# Swapping side chains on a minibinder for an ABM domain protein

The target is a bacterial ABM domain-containing protein.

Target sequence: MSKVFIRYKVRSEKVETNIKLLRAFFEELAVENRPELTYMAYQLEDRQSFVHLVNSAKDARAFAHLPSYRKFRDTLAARCIDAPEMCGIELIGAFGQSDPKGIAHFK

Starting binder: MTERDARRFFAFHMRHGSDFGVSAELAQRVFDRKWREFVRRTGNTTGEYSGEQVADFLREVLEALERLA

Predicted starting complex, target first:
């Protein structure tokens, strides 16, 4: 099981495109149940930075083959100011209502 | 973007959202060969490339890895 934090910043003129590509990806993800994948994407206060929090089972690369993810991935360098930061994360604690798709899902 | 940036993007793609089933060593050899070809092809002397050039290059590498898988 992998748990990763991803952060990247896109050029201001590419922000809308990045959001549209991400929305298409999440629409495709929602087509089927994916019980061993949690994927959250956030736009930060500067409007240009994005954070992805991803929890994926070891043998389920449930999103890498999706056409919408490939479109997002294949053009990412054209949108980014710099390469994404990525690191593994471990949950230390959580509080709030349990929603399988929410933050508590990172346990 | 520089060669360092392209390598950081490649490492990101190999770790997140790609499933090629090739060894890290083979993947790195493919990247290195194609990078040398890319540099020669562009004739670039500054070491700075556009994000579009890097994105196109990375897509070529990832497609090559898919063929090897």
């Amino acid at each position: 099981m992998s748990k990763v934090f991803i952060r990247y910043k896109v050029r201001s003129e590419k922000v809308e495109t990045n959001i549209k590509l991400l929305r298409a990806f999440f629409e495709e993800l929602a087509v089927e149940n994916r019980p061993e994948l949690t994927y959250m994407a956030y736009q930060l206060e500067d409007r240009q930075s994005f954070v992805h929090l991803v929890n994926s089972a070891k043998d389920a690369r449930a999103f890498a083959h999706l056409p919408s993810y490939r479109k997002f991935r294949d053009t990412l360098a054209a949108r980014c100011i710099d390469a994404p930061e990525m690191c593994g994360i471990e949950l230390i604690g959580a509080f709030g209502q349990s929603d399988p798709k929410g933050i508590a899902h990172f346990k | 973007m520089t060669e360092r940036d392209a390598r950081r993007f490649f490492a990101f793609h190999m770790r997140h959202g790609s499933d090629f089933g090739v060894s890290a060593e083979l993947a790195q050899r493919v990247f290195d060969r194609k990078w040398r070809e890319f540099v020669r092809r562009t004739g670039n002397t500054t070491g700075e490339y556009s994000g579009e050039q890097v994105a196109d290059f990375l897509r070529e590498v990832l497609e090559a890895l898919e063929r090897l898988a």

All structures and binding effects here are computed predictions, not measurements.

## H13F + G17E

Next to the starting binder, H13F + G17E was predicted to bind better. In the binder's first helix, F13 kept histidine's contact with target R73 and also reached L76. Where glycine had only grazed the target, E17 formed a salt bridge with R73 and a hydrogen bond with Y69. Either swap may have helped, and the pair became the template.

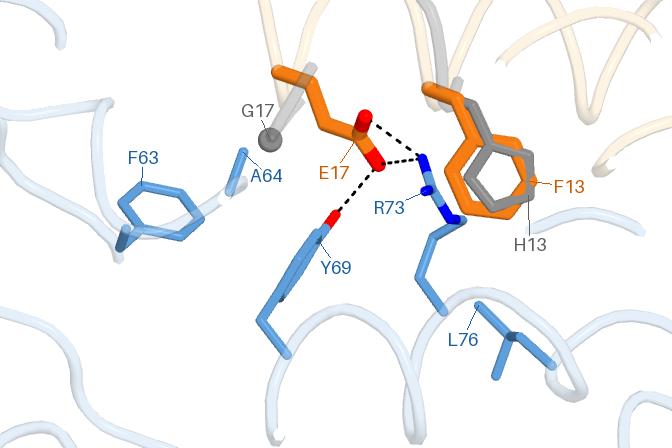
H13F and G17E near target Y69, R73 and L76, with old side chains gray, new ones orange and target residues blue. Throughout, dashed lines are the polar contacts of just the one model drawn; the description keeps to bonds found in a majority of the models.

## H16F

Introducing H16F tightened predicted binding. Also in the first helix, phenylalanine gave up histidine's hydrogen bond to target Y39 and packed against I6, V54 and F63. Those greasy neighbors probably suited a nonpolar ring better. F16 joined the template.

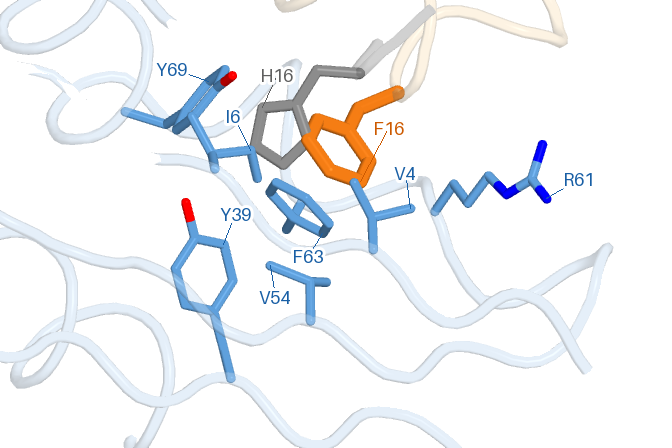
H16F among target I6, Y39, V54 and F63.

## F13E + G51W

For F13E + G51W, expected binding was far weaker than the template's. No reliable pose emerged, so contacts could not explain the loss. A charge beside target L76 might have been costly, as might a bulky tryptophan in the third helix, where glycine had skimmed target A77 and A78.

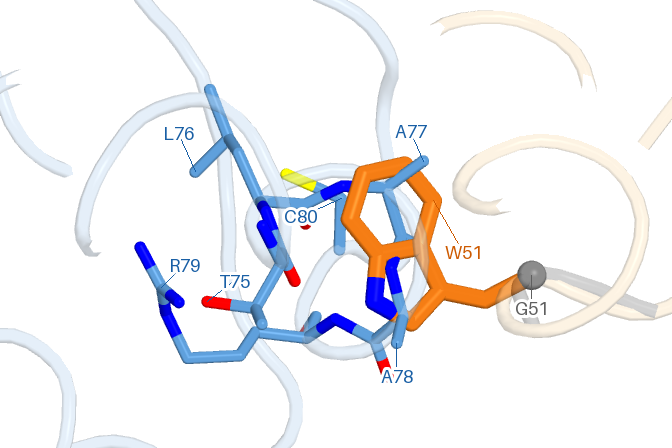
G51W overlaid on the earlier pose, near target A77 and A78.

## F13M + E17G

Modelled binding was greatly diminished by F13M + E17G. Methionine still touched target R73 but missed L76, while glycine lost the R73 salt bridge and made no lasting contact. The two losses could not be weighed separately.

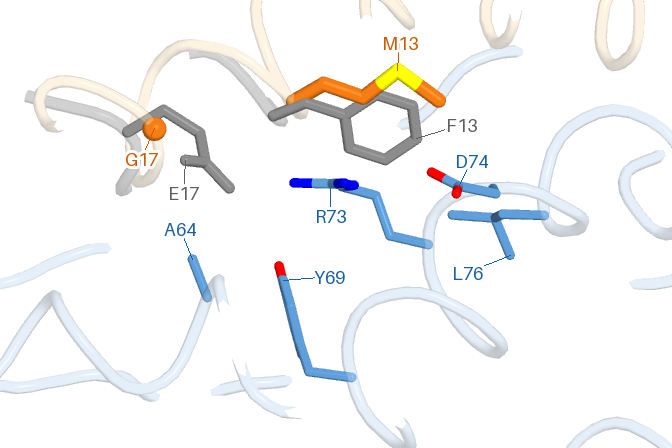
F13M and E17G near target Y69, R73 and L76.

## F12Y

The F12Y variant was predicted to bind about as well as the template. This first-helix ring stayed against target I6, L76 and P84, trading F72 for M86. The site apparently tolerated a hydroxyl without rewarding it, so F12 stayed.

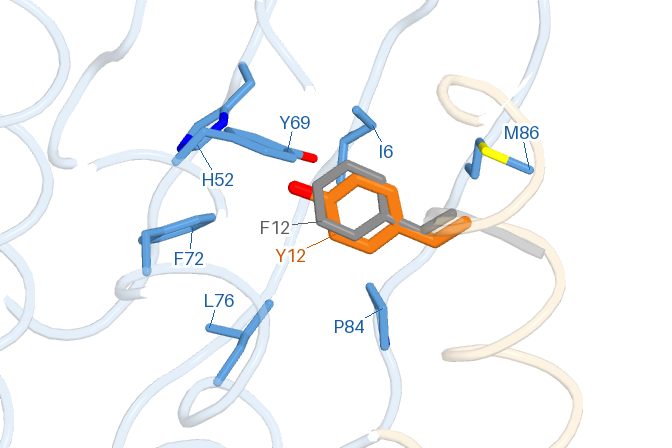
F12Y among target I6, F72, L76, P84 and M86.

## F16M + E52T

With F16M + E52T, computed binding held steady. Methionine kept target V54 and exchanged I6 and F63 for Y69, plausibly a passable nonpolar substitute. In the third helix, T52 lost glutamate's salt bridge to target R11, while binder D19 gained one to target R61. Neither swap was kept.

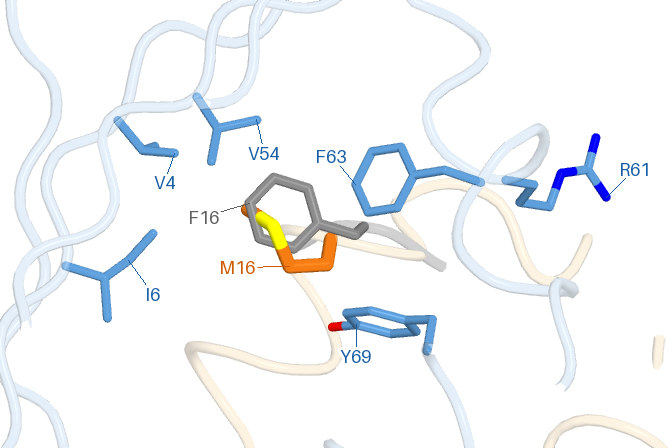
F16M near target I6, V54, F63 and Y69.

## R8L + F12Y

Expected binding for R8L + F12Y was on par with the template's. Leucine rested on target A83 as arginine had, suggesting that this first-helix contact needed no charge. Y12 again held target I6, L76 and P84 but not F72. The template stood.

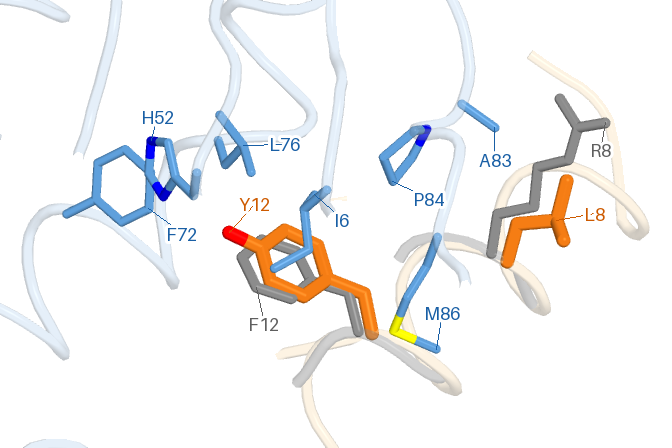
R8L and F12Y near target I6, L76, A83 and P84.

## F9Y

Predicted binding was essentially unaffected by F9Y. The first-helix tyrosine stayed on target A77, C80, A83 and P84 and hydrogen-bonded to the D82 backbone. However, it left L76, and binder D5 sat near the like-charged target D82. Gains and losses may have cancelled, and F9 remained.

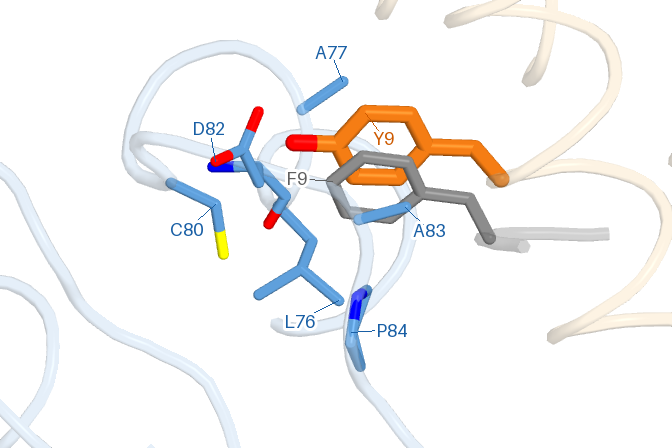
F9Y near target L76, C80, D82 and P84.

## M1S + R8K

M1S + R8K was modelled to bind about as well as the template. At the binder's N-terminus, serine lost methionine's packing on target A77 and C80. Lysine kept target A83 and added a salt bridge to E85. Either both changes were minor or they offset each other, and neither was adopted.

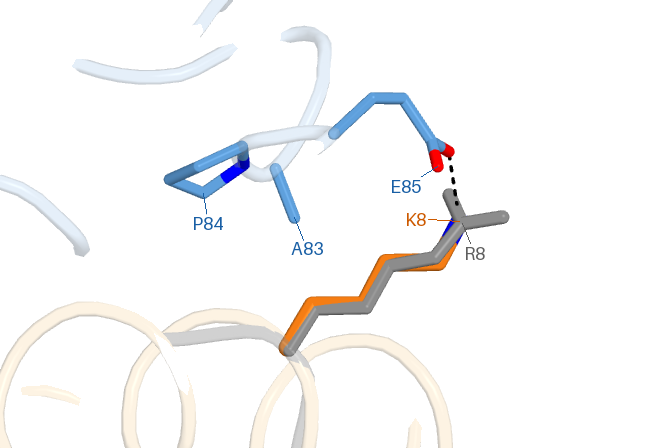
R8K beside target A83, P84 and E85.

## R15M + L62D

Introducing R15M + L62D gave tighter predicted binding. In the first helix, M15 lost arginine's hydrogen bond to target S2, kept V4 and M86, and added I6 and R61, including a backbone hydrogen bond to R61. Binder F16 also gained contacts with target Y39 and Y69 and a backbone hydrogen bond with F63.

In the third helix, where leucine had simply leaned on target R73, D62 formed salt bridges with R70 and R73, while binder E66 lost its bridge to R70. Both swaps made chemical sense, one nonpolar among greasy neighbors and one acidic among arginines. They entered the template together, with no way to divide the credit.

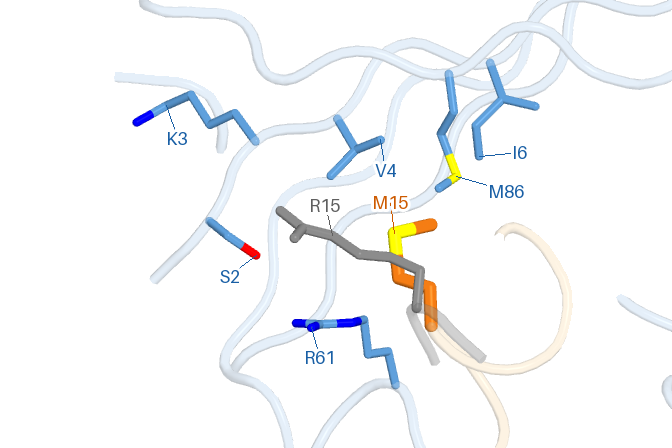
R15M near target V4, I6, R61 and M86.

## E17M

For E17M, expected binding was far weaker than the template's. Methionine lost the salt bridge to target R73, the hydrogen bond to Y69 and the packing on A64, and only brushed R61. This lone swap suggested that glutamate's polar contacts helped anchor the first helix.

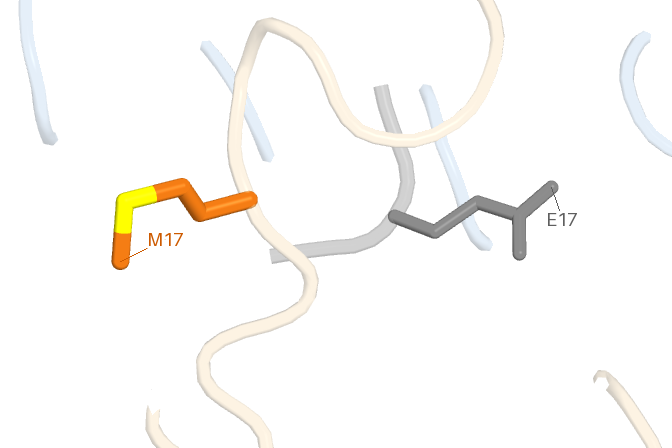
E17M with the old binder overlaid on the new pose, where no target residue is close enough to draw.

## F16H + D62F

Computed binding was diminished by F16H + D62F. Of phenylalanine's broad set of target contacts, H16 retained only F63. F62 lay against target R73 but could not replace aspartate's salt bridges. The result agreed with the earlier preference for F16, though either swap could have contributed.

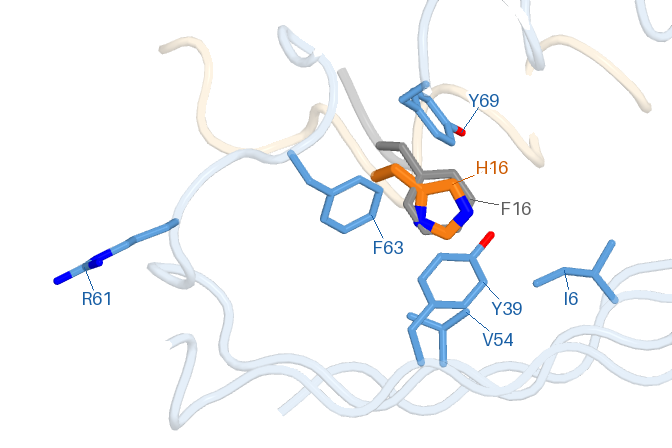
F16H near target I6, Y39, V54 and F63.

## F13H + F16H

Next to the template, F13H + F16H was predicted to bind far worse. H13 kept target R73 but lost L76, and H16 merely grazed R61. Restoring both starting histidines probably left too little hydrophobic surface facing the target.

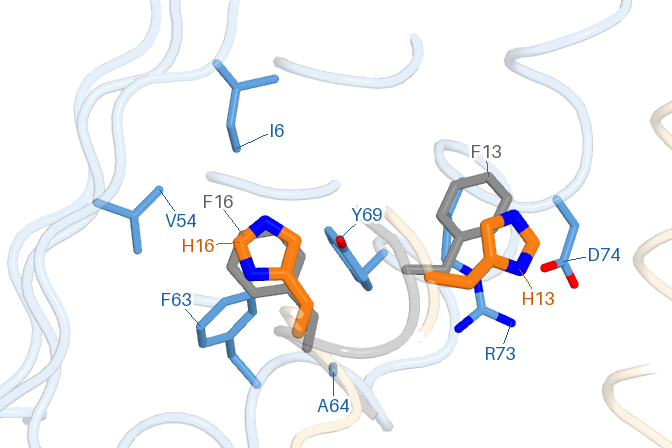
F13H and F16H near target I6, V54, F63 and R73.

## F16R + E52Q

With F16R + E52Q, modelled binding became much looser. R16 touched only target F63, and Q52 lost the salt bridge to target R11. Since an earlier design had tolerated losing that bridge, a charge at the greasy site of binder position 16 was the likelier cause.

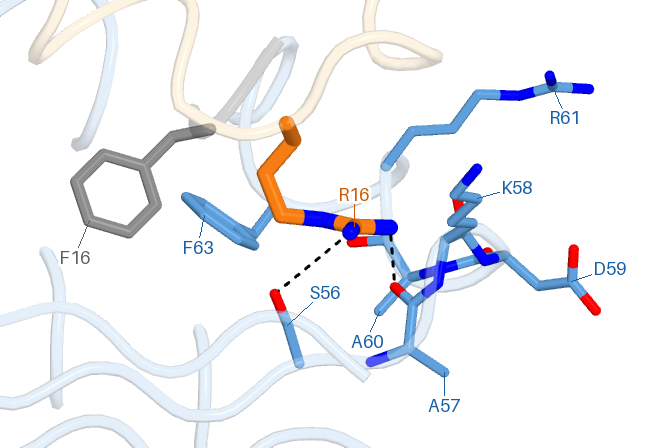
F16R near target K58, R61 and F63, with the old binder overlaid on the new pose.

## M1I + F12H

Expected binding for M1I + F12H fell far below the template's. Isoleucine hardly reached target A77, while H12 left I6, F72, L76 and P84 and touched only M86. An earlier design had coped without M1's contacts, so suspicion fell mainly on the smaller, more polar ring at position 12.

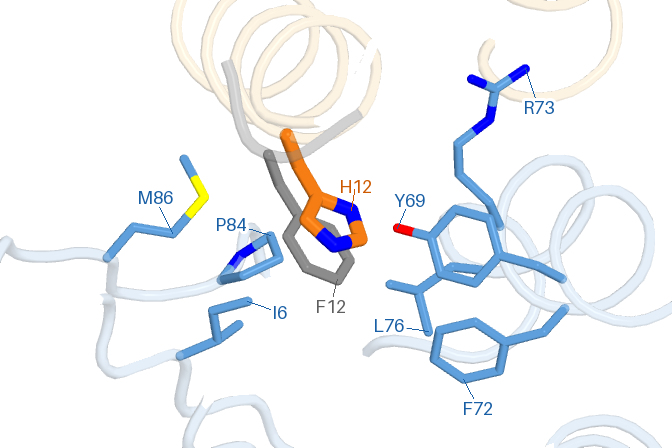
F12H among target I6, F72, L76, P84 and M86.

## F16Y

F16Y reduced predicted binding. Tyrosine hydrogen-bonded to target Y39 but lost I6 and V54, and binder E17 lost its hold on target Y69. As with histidine, a bond to Y39 seemed a poor return for putting a polar group here. F16 stayed.

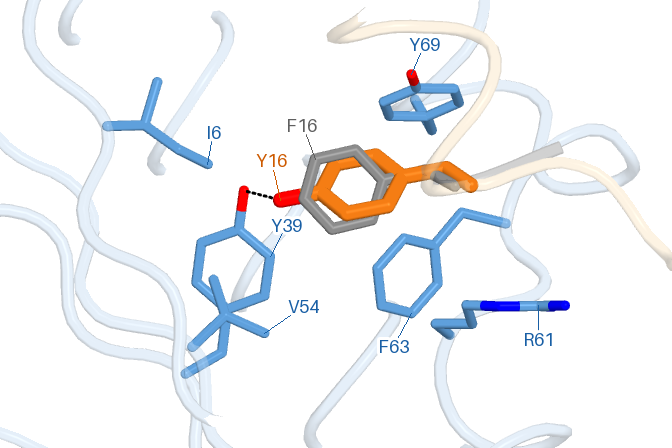
F16Y among target I6, Y39, V54, F63 and Y69.

## What this target wants

The best design carried H13F + R15M + H16F + G17E + L62D. It had a confidently modelled interface and was predicted to bind far better than the starting binder.

Final binder: MTERDARRFFAFFMMFESDFGVSAELAQRVFDRKWREFVRRTGNTTGEYSGEQVADFLREVDEALERLA

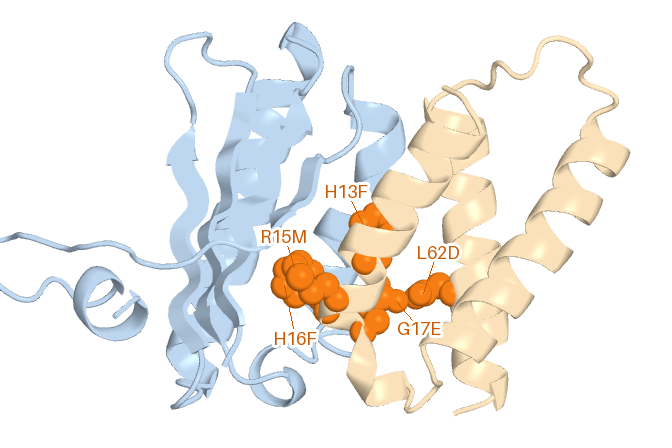
The final complex, with the target pale blue, the binder pale orange and the changed side chains as orange spheres.

The predictions favor a hydrophobic face along the binder's first helix. F9 and F12 cover the target around L76 and P84, F13 spans R73 and L76, M15 reaches V4 and M86, and F16 sits among I6, V54 and F63. Tyrosine was tolerated at 9 and 12. Position 16 did best with a nonpolar side chain: phenylalanine, or possibly methionine.

Beside that face, the predictions favor acids: binder E17 for target Y69 and R73, and binder D62 for target R70 and R73. The case for E17 is firmer, since D62, like F13 and M15, was only changed alongside another swap. Binder positions 1, 8 and 52 looked more forgiving.

The predictions argue against replacing E17 with methionine or putting histidine or tyrosine at 16. On evidence from paired swaps, they also disfavor arginine at 16, histidine at 12, moving away from phenylalanine at 13, and possibly a bulky side chain at 51.